# Mutations in a minibinder against an Absicoccus C-GCAxxG-C-C family protein

Target, a C-GCAxxG-C-C family protein from Absicoccus (possibly a single domain): MKEPSEELIEQIAHDFTQEHMMCSQVTFAYAAKKLGYNVDTAKHMASIFGGGMMNGERCGALTGALMGLGLKYGHSGPEDKANEQTLQAKKKALEAAFMDQYHSLLCKDVIGANFGTPEGQKKIQEEQLTKNCPLLTARVCMLLDELL

Starting minibinder: NKSERKLRLIIRIAQEFAGKFSQVNYQIGEAEEEVAKTGSPEAKKRLASLRAREEQLAKDFDQAFAQAREEFKNQ

All structures and outcomes below are computed predictions that have not been tested experimentally.

## 1. Gly19 to Gln

With Gly19 mutated to Gln, the binder is expected to bind far less tightly. Gly19, in the binder's first helix, only grazes target Gln128 and Lys131, and the variant has no reliable pose. There may be little room for a side chain here. The starting design remains the baseline.

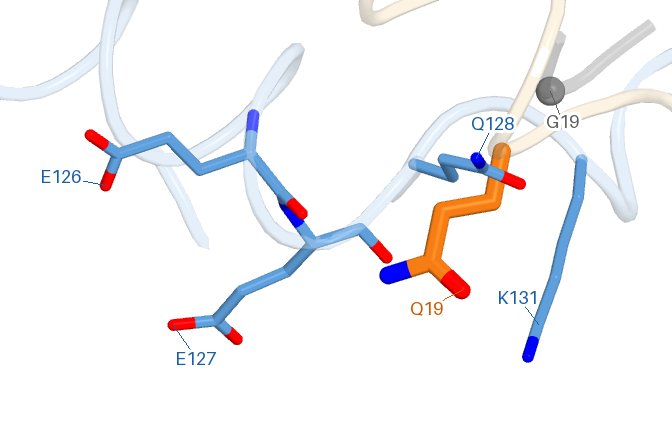
Gly19 to Gln on the baseline pose near target Gln128 and Lys131, with the old residue gray, the new one orange and target residues blue. Throughout, dashed lines are the polar contacts of just the one model drawn; only those that persist from model to model count as bonds in the text.

## 2. Ala14 to Gly, Gly19 to Arg, Asn25 to Glu, Phe65 to Tyr

Predicted engagement of the target by this variant wanes sharply, and the baseline stands. Binder Phe65 rests against target Glu10, while the other replaced residues make only glancing contact. No dependable pose emerges. Arg19 may crowd the same spot as Gln19, but the mutations cannot be separated.

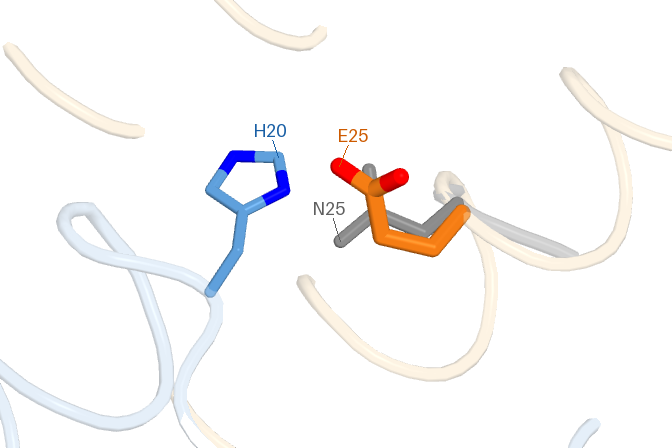
Asn25 to Glu, overlaid on the baseline pose beside target His20.

## 3. Ala58 to Gln

Our model suggests that Ala58 to Gln greatly hinders recognition of the target. Ala58, in the binder's second helix, sits against target Gln18, where a longer side chain may not fit. The variant cannot be placed with confidence and is dropped.

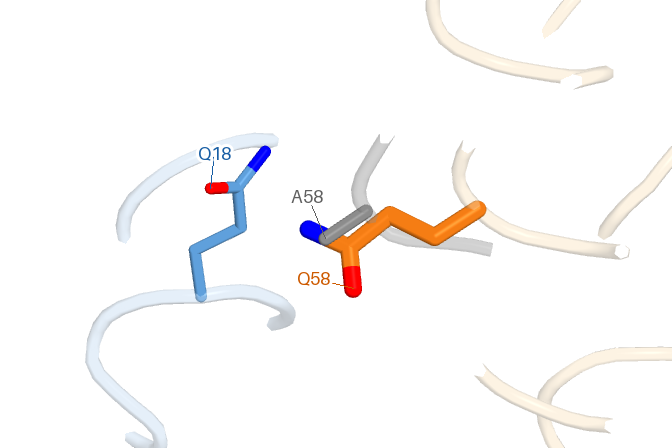
Ala58 to Gln, overlaid on the baseline pose beside target Gln18.

## 4. Gln15 to Tyr

With Gln15 mutated to Tyr, the binder is expected to bind less tightly. Binder Gln15 lies against target Lys131 and hydrogen-bonds to Asn132. The variant docks differently, with Tyr15 meeting target Phe16, Met22, Cys23 and Cys133 and hydrogen-bonding to the Gly51 backbone. The original pose may suit a flexible amide better than a ring, and Gln15 stays.

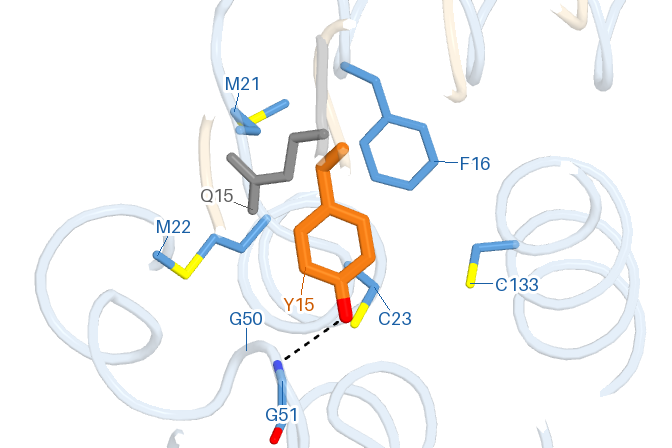
Gln15 to Tyr, with the old binder laid onto the new pose near target Phe16, Met22, Cys23, Gly51 and Cys133.

## 5. Glu16 to Asp

Computed engagement by the Glu16 to Asp variant falls steeply, with no credible pose. Binder Glu16 only brushes target Gln128, so contacts do not explain the loss, although Asp is generally less favorable in helices. The baseline is unchanged.

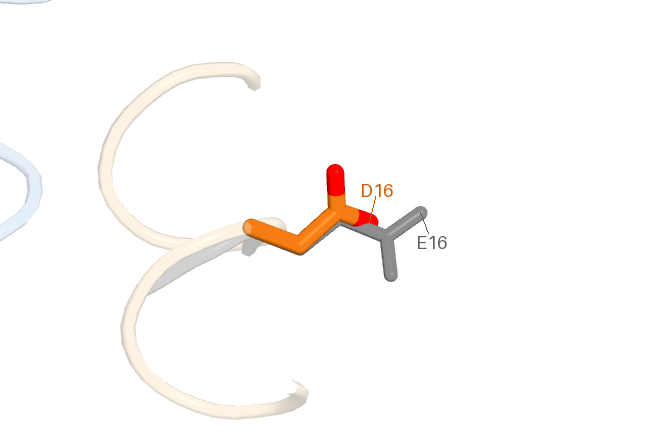
Glu16 to Asp, with no target residue close enough to draw.

## 6. Leu7 to Asn, Ile11 to Leu, Phe21 to Thr, Tyr26 to Leu

Our model suggests that these mutations severely hinder recognition, and none is kept. In the baseline, binder Leu7 touches target Glu3, Ile11 meets Ile9 and Leu135, Phe21 covers Thr17, and Tyr26 lies along Gln121 and Gln125. The variant has no reliable pose, perhaps because so much first-helix packing changes at once.

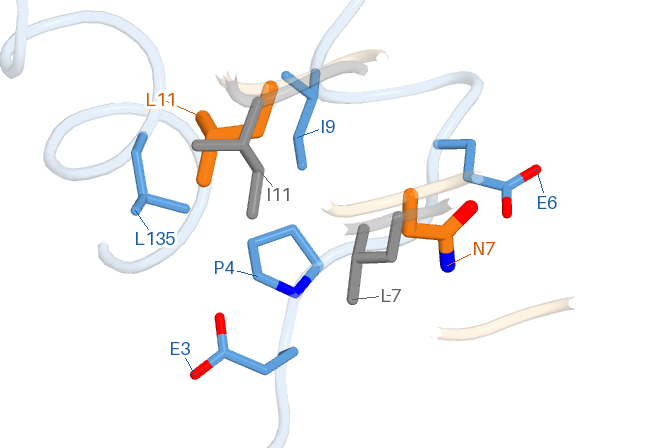
Ile11 to Leu and Leu7 to Asn, overlaid on the baseline pose near target Glu3, Glu6, Ile9 and Leu135.

## 7. Phe17 to Pro, Lys20 to Leu, Gln23 to Lys, Phe65 to Thr

With these mutations, the binder is expected to bind far less tightly, and its pose is unresolved. The set removes binder Gln23, which hydrogen-bonds to target Gln128 and the Gln125 backbone, and the Phe65 ring on target Glu10. Phe17 and Lys20 make little contact, but proline could disrupt the first helix. No single cause is isolated, and the baseline stands.

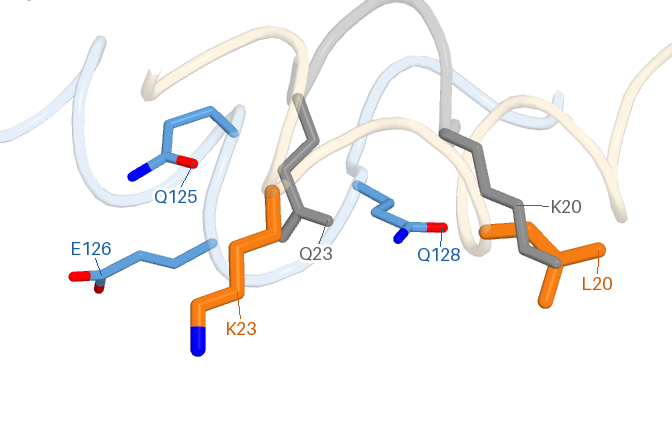
Gln23 to Lys and Lys20 to Leu, overlaid on the baseline pose near target Gln125, Glu126 and Gln128.

## 8. Ile10 to Thr

Predicted engagement by the Ile10 to Thr variant intensifies, making it the new baseline. Like Ile, Thr10 contacts target Glu6 and Ile9, and binder Leu7 gains a backbone hydrogen bond to Glu6. A smaller, more polar side chain may sit more comfortably beside this acidic residue.

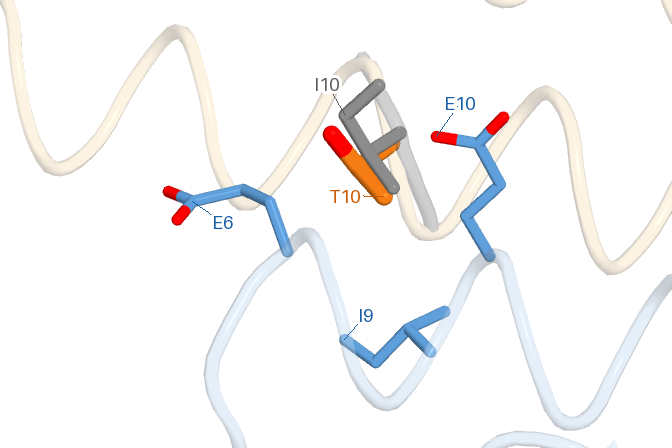
Ile10 to Thr beside target Glu6, Ile9 and Glu10.

## 9. Ala18 to Gln

Our model suggests that Ala18 to Gln enhances recognition, and it joins the baseline. Binder Gln18 keeps the alanine's contacts with target Lys131 and Pro134, extends to Phe16 and Thr130, and hydrogen-bonds to Thr130. Binder Tyr26 also reaches target Lys122, while binder Asp62 loses its hydrogen bond to target Gln18. The longer amide appears to fill unused space and find a polar partner there.

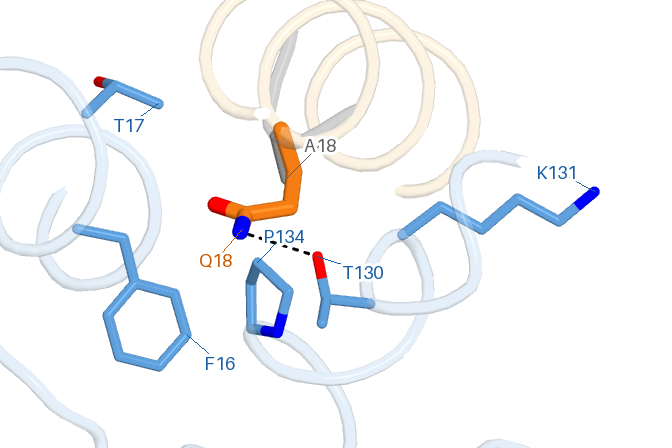
Ala18 to Gln among target Phe16, Thr130, Lys131 and Pro134.

## 10. Ser22 to Tyr

With Ser22 mutated to Tyr, the binder is expected to bind about as tightly, so Ser22 stays. Ser22 skims target Gln125 and Thr130, whereas the ring packs against Phe115, Ile124 and Gln125. Binder Asp62 regains its hydrogen bond, but binder Gln23 and Tyr26 lose packing with target Gln128 and Lys122, respectively. The gains and losses may cancel.

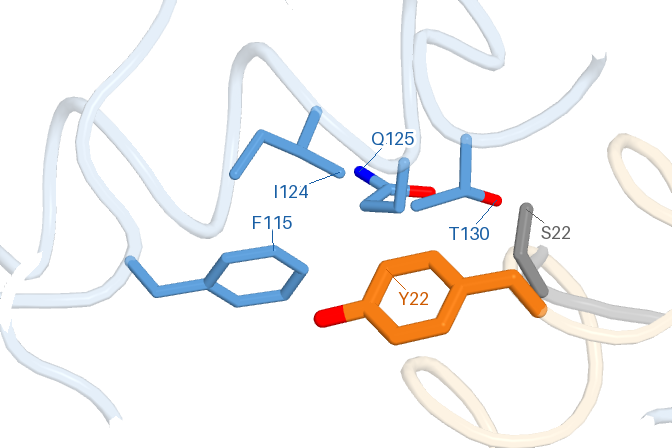
Ser22 to Tyr near target Phe115, Ile124, Gln125 and Thr130.

## 11. Lys20 to Leu

Modelled engagement by the Lys20 to Leu variant persists essentially unchanged, even though binder Asp62 recovers its hydrogen bond to target Gln18. Either side chain only grazes target Gln128, suggesting that the charge matters little. The baseline keeps Lys20.

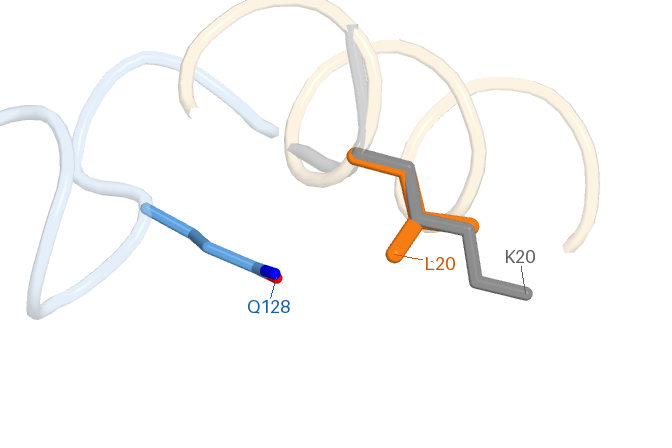
Lys20 to Leu beside target Gln128.

## 12. Gln18 to Lys, Phe21 to Leu, Phe61 to Val, Phe65 to Trp

Our model suggests that this combination strongly hinders recognition, leaving no dependable pose. It replaces the binder amide bonded to target Thr130 and alters the rings resting on target Thr17 (Phe21), Ala13 and His14 (Phe61), and Glu10 (Phe65). Any of these could contribute, and none is carried forward.

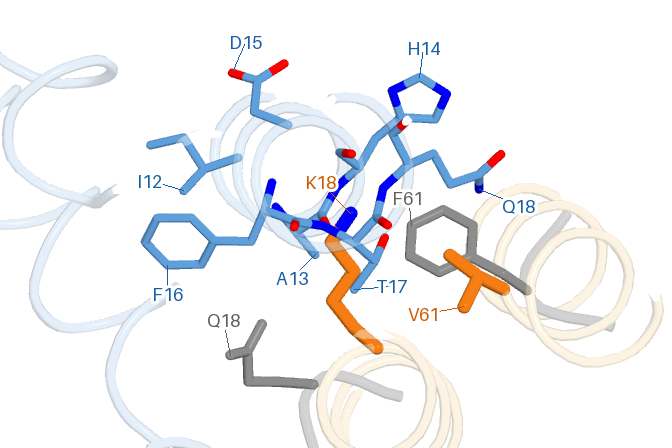
Gln18 to Lys and Phe61 to Val, overlaid on the baseline pose along target Ile12 through Gln18.

## 13. Ala58 to Phe

With Ala58 mutated to Phe, the binder is expected to bind far less tightly. The ring still contacts target Gln18, and binder Gln23 loses its packing on target Gln128, which hardly explains so large a drop. Together with step 3, this suggests that position 58 needs a small residue. Ala58 stays.

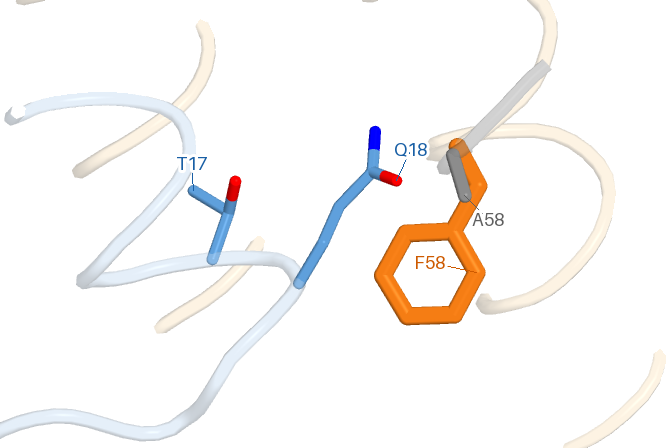
Ala58 to Phe beside target Thr17 and Gln18.

## 14. Tyr26 to His

Predicted engagement by the Tyr26 to His variant wanes, and Tyr26 is retained. Tyr26 spans target Gln121, Lys122 and Gln125, whereas His reaches only Gln125. Binder Gln18 also loses packing on target Thr130. The larger ring probably covers these long side chains better.

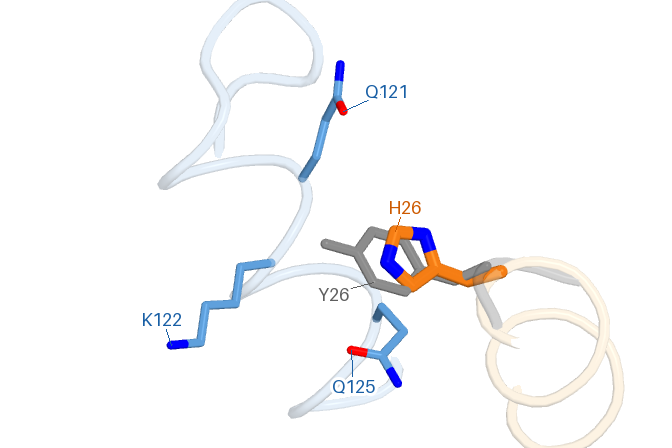
Tyr26 to His near target Gln121, Lys122 and Gln125.

## 15. Leu7 to Lys, Lys20 to Leu, Phe61 to Gln, Gln67 to Ser

Our model suggests that these mutations together enhance recognition, and all enter the baseline. Binder Lys7 gives up the leucine's contact with target Glu3 and its backbone bond to Glu6, instead hydrogen-bonding to the Pro4 backbone and lying against Glu6. Binder Gln61 trades packing on target Ala13 and His14 for hydrogen bonds to Thr17 and Gln18. Binder Ala58 (through its backbone) and Asp62 also gain hydrogen bonds to target Gln18, and binder Phe65 reaches Ala13.

Leu20 is neutral alone in step 11, and position 67 has no steady contact with either side chain. The polar residues at 7 and 61 are therefore plausible contributors, though neither is tested alone.

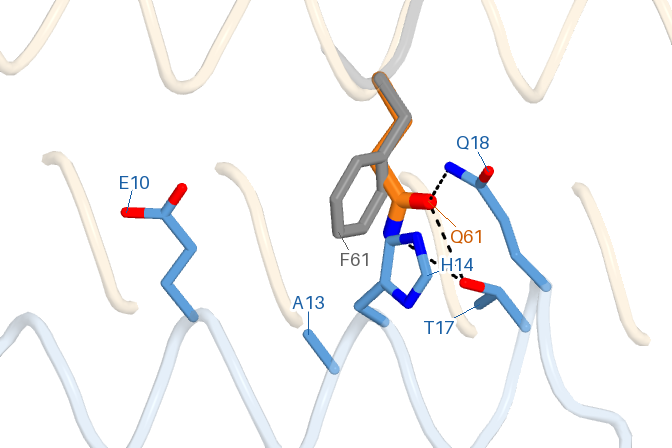
Phe61 to Gln near target Ala13, His14, Thr17 and Gln18.

## 16. Lys6 to Val, Glu54 to Gln, Asp62 to Glu, Arg69 to Phe

With these mutations, the binder is expected to bind far less tightly, so the baseline stands. They alter binder Lys6 against target Glu6, the hydrogen bonds from binder Glu54 and Asp62 to target His20 and Gln18, and the salt bridge from binder Arg69 to target Glu10. No reliable pose remains. Losing positive charge opposite the glutamates is one possible cause.

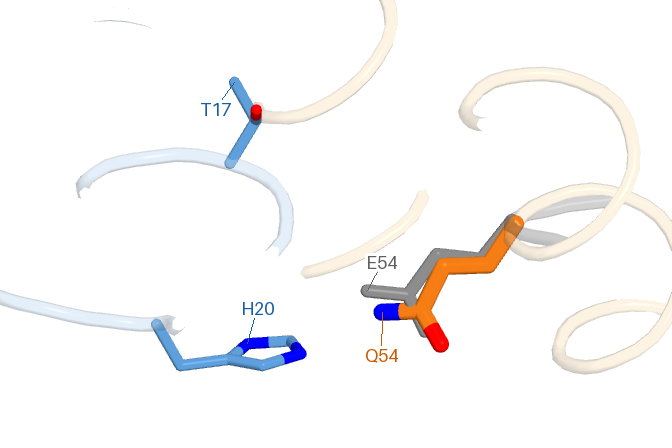
Glu54 to Gln, overlaid on the baseline pose near target Thr17 and His20.

## 17. Thr10 to Ile, Gln18 to Ser, Glu54 to Met, Phe65 to Gln

Computed engagement by this variant declines sharply, and it is not kept. The pose shifts: binder position 10 leaves target Glu6 and Ile9 for Gln121, and position 65 leaves Glu10 and Ala13 for Gln125. Binder Ser18 touches only target Thr130, without the hydrogen bond, and Met54 loses the bond to target His20. Removing several anchors together may free the binder to settle elsewhere.

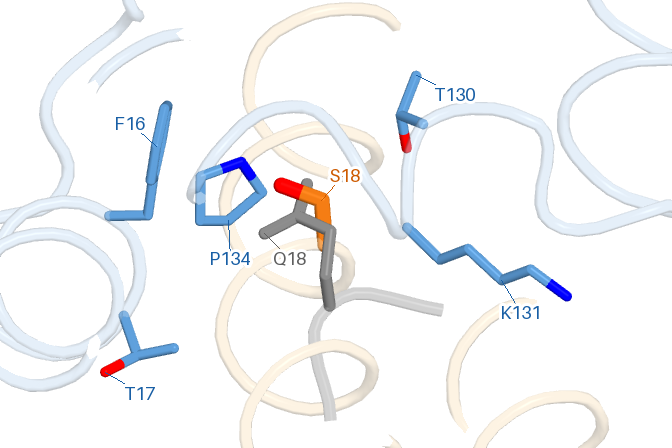
Gln18 to Ser near target Phe16, Thr130, Lys131 and Pro134.

## Final design and interface preferences

The best design is the step 15 baseline, which has a confidently modelled interface and is predicted to bind far better than the start. It carries Leu7 to Lys, Ile10 to Thr, Ala18 to Gln, Lys20 to Leu, Phe61 to Gln and Gln67 to Ser.

Final sequence: NKSERKKRLTIRIAQEFQGLFSQVNYQIGEAEEEVAKTGSPEAKKRLASLRAREEQLAKDQDQAFASAREEFKNQ

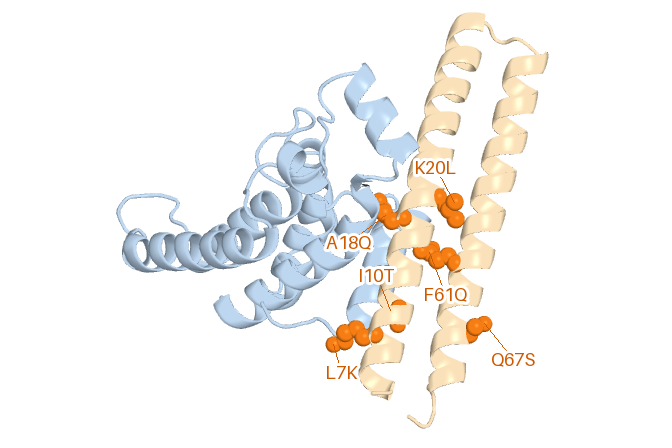
The final complex, with the target pale blue, the binder pale orange and side chains that differ from the start as orange spheres.

In the binder's first helix, single mutations show that the predictions favor a small polar residue at 10 beside target Glu6, amides at 15 and 18 that reach target Asn132 and Thr130, and a large ring at 26 across target Gln121, Lys122 and Gln125.

Other preferences rest on modelled contacts and combined mutations. Binder Lys6, Lys7 and Arg69 face target Glu6 and Glu10. Hydrophobic Ile11 covers target Ile9 and Leu135, while Phe21 and Phe65 cover Thr17 and Ala13. Binder Gln23 supplies hydrogen bonds to target Gln125 and Gln128, and Glu54, Gln61 and Asp62 do so along target Thr17, Gln18 and His20.

Binder positions 20 and 22 tolerate Leu and Tyr, respectively. The predictions disfavor enlarging Gly19 or Ala58, shortening Glu16 to Asp, placing Tyr at 15 or His at 26, and removing several anchoring contacts at once.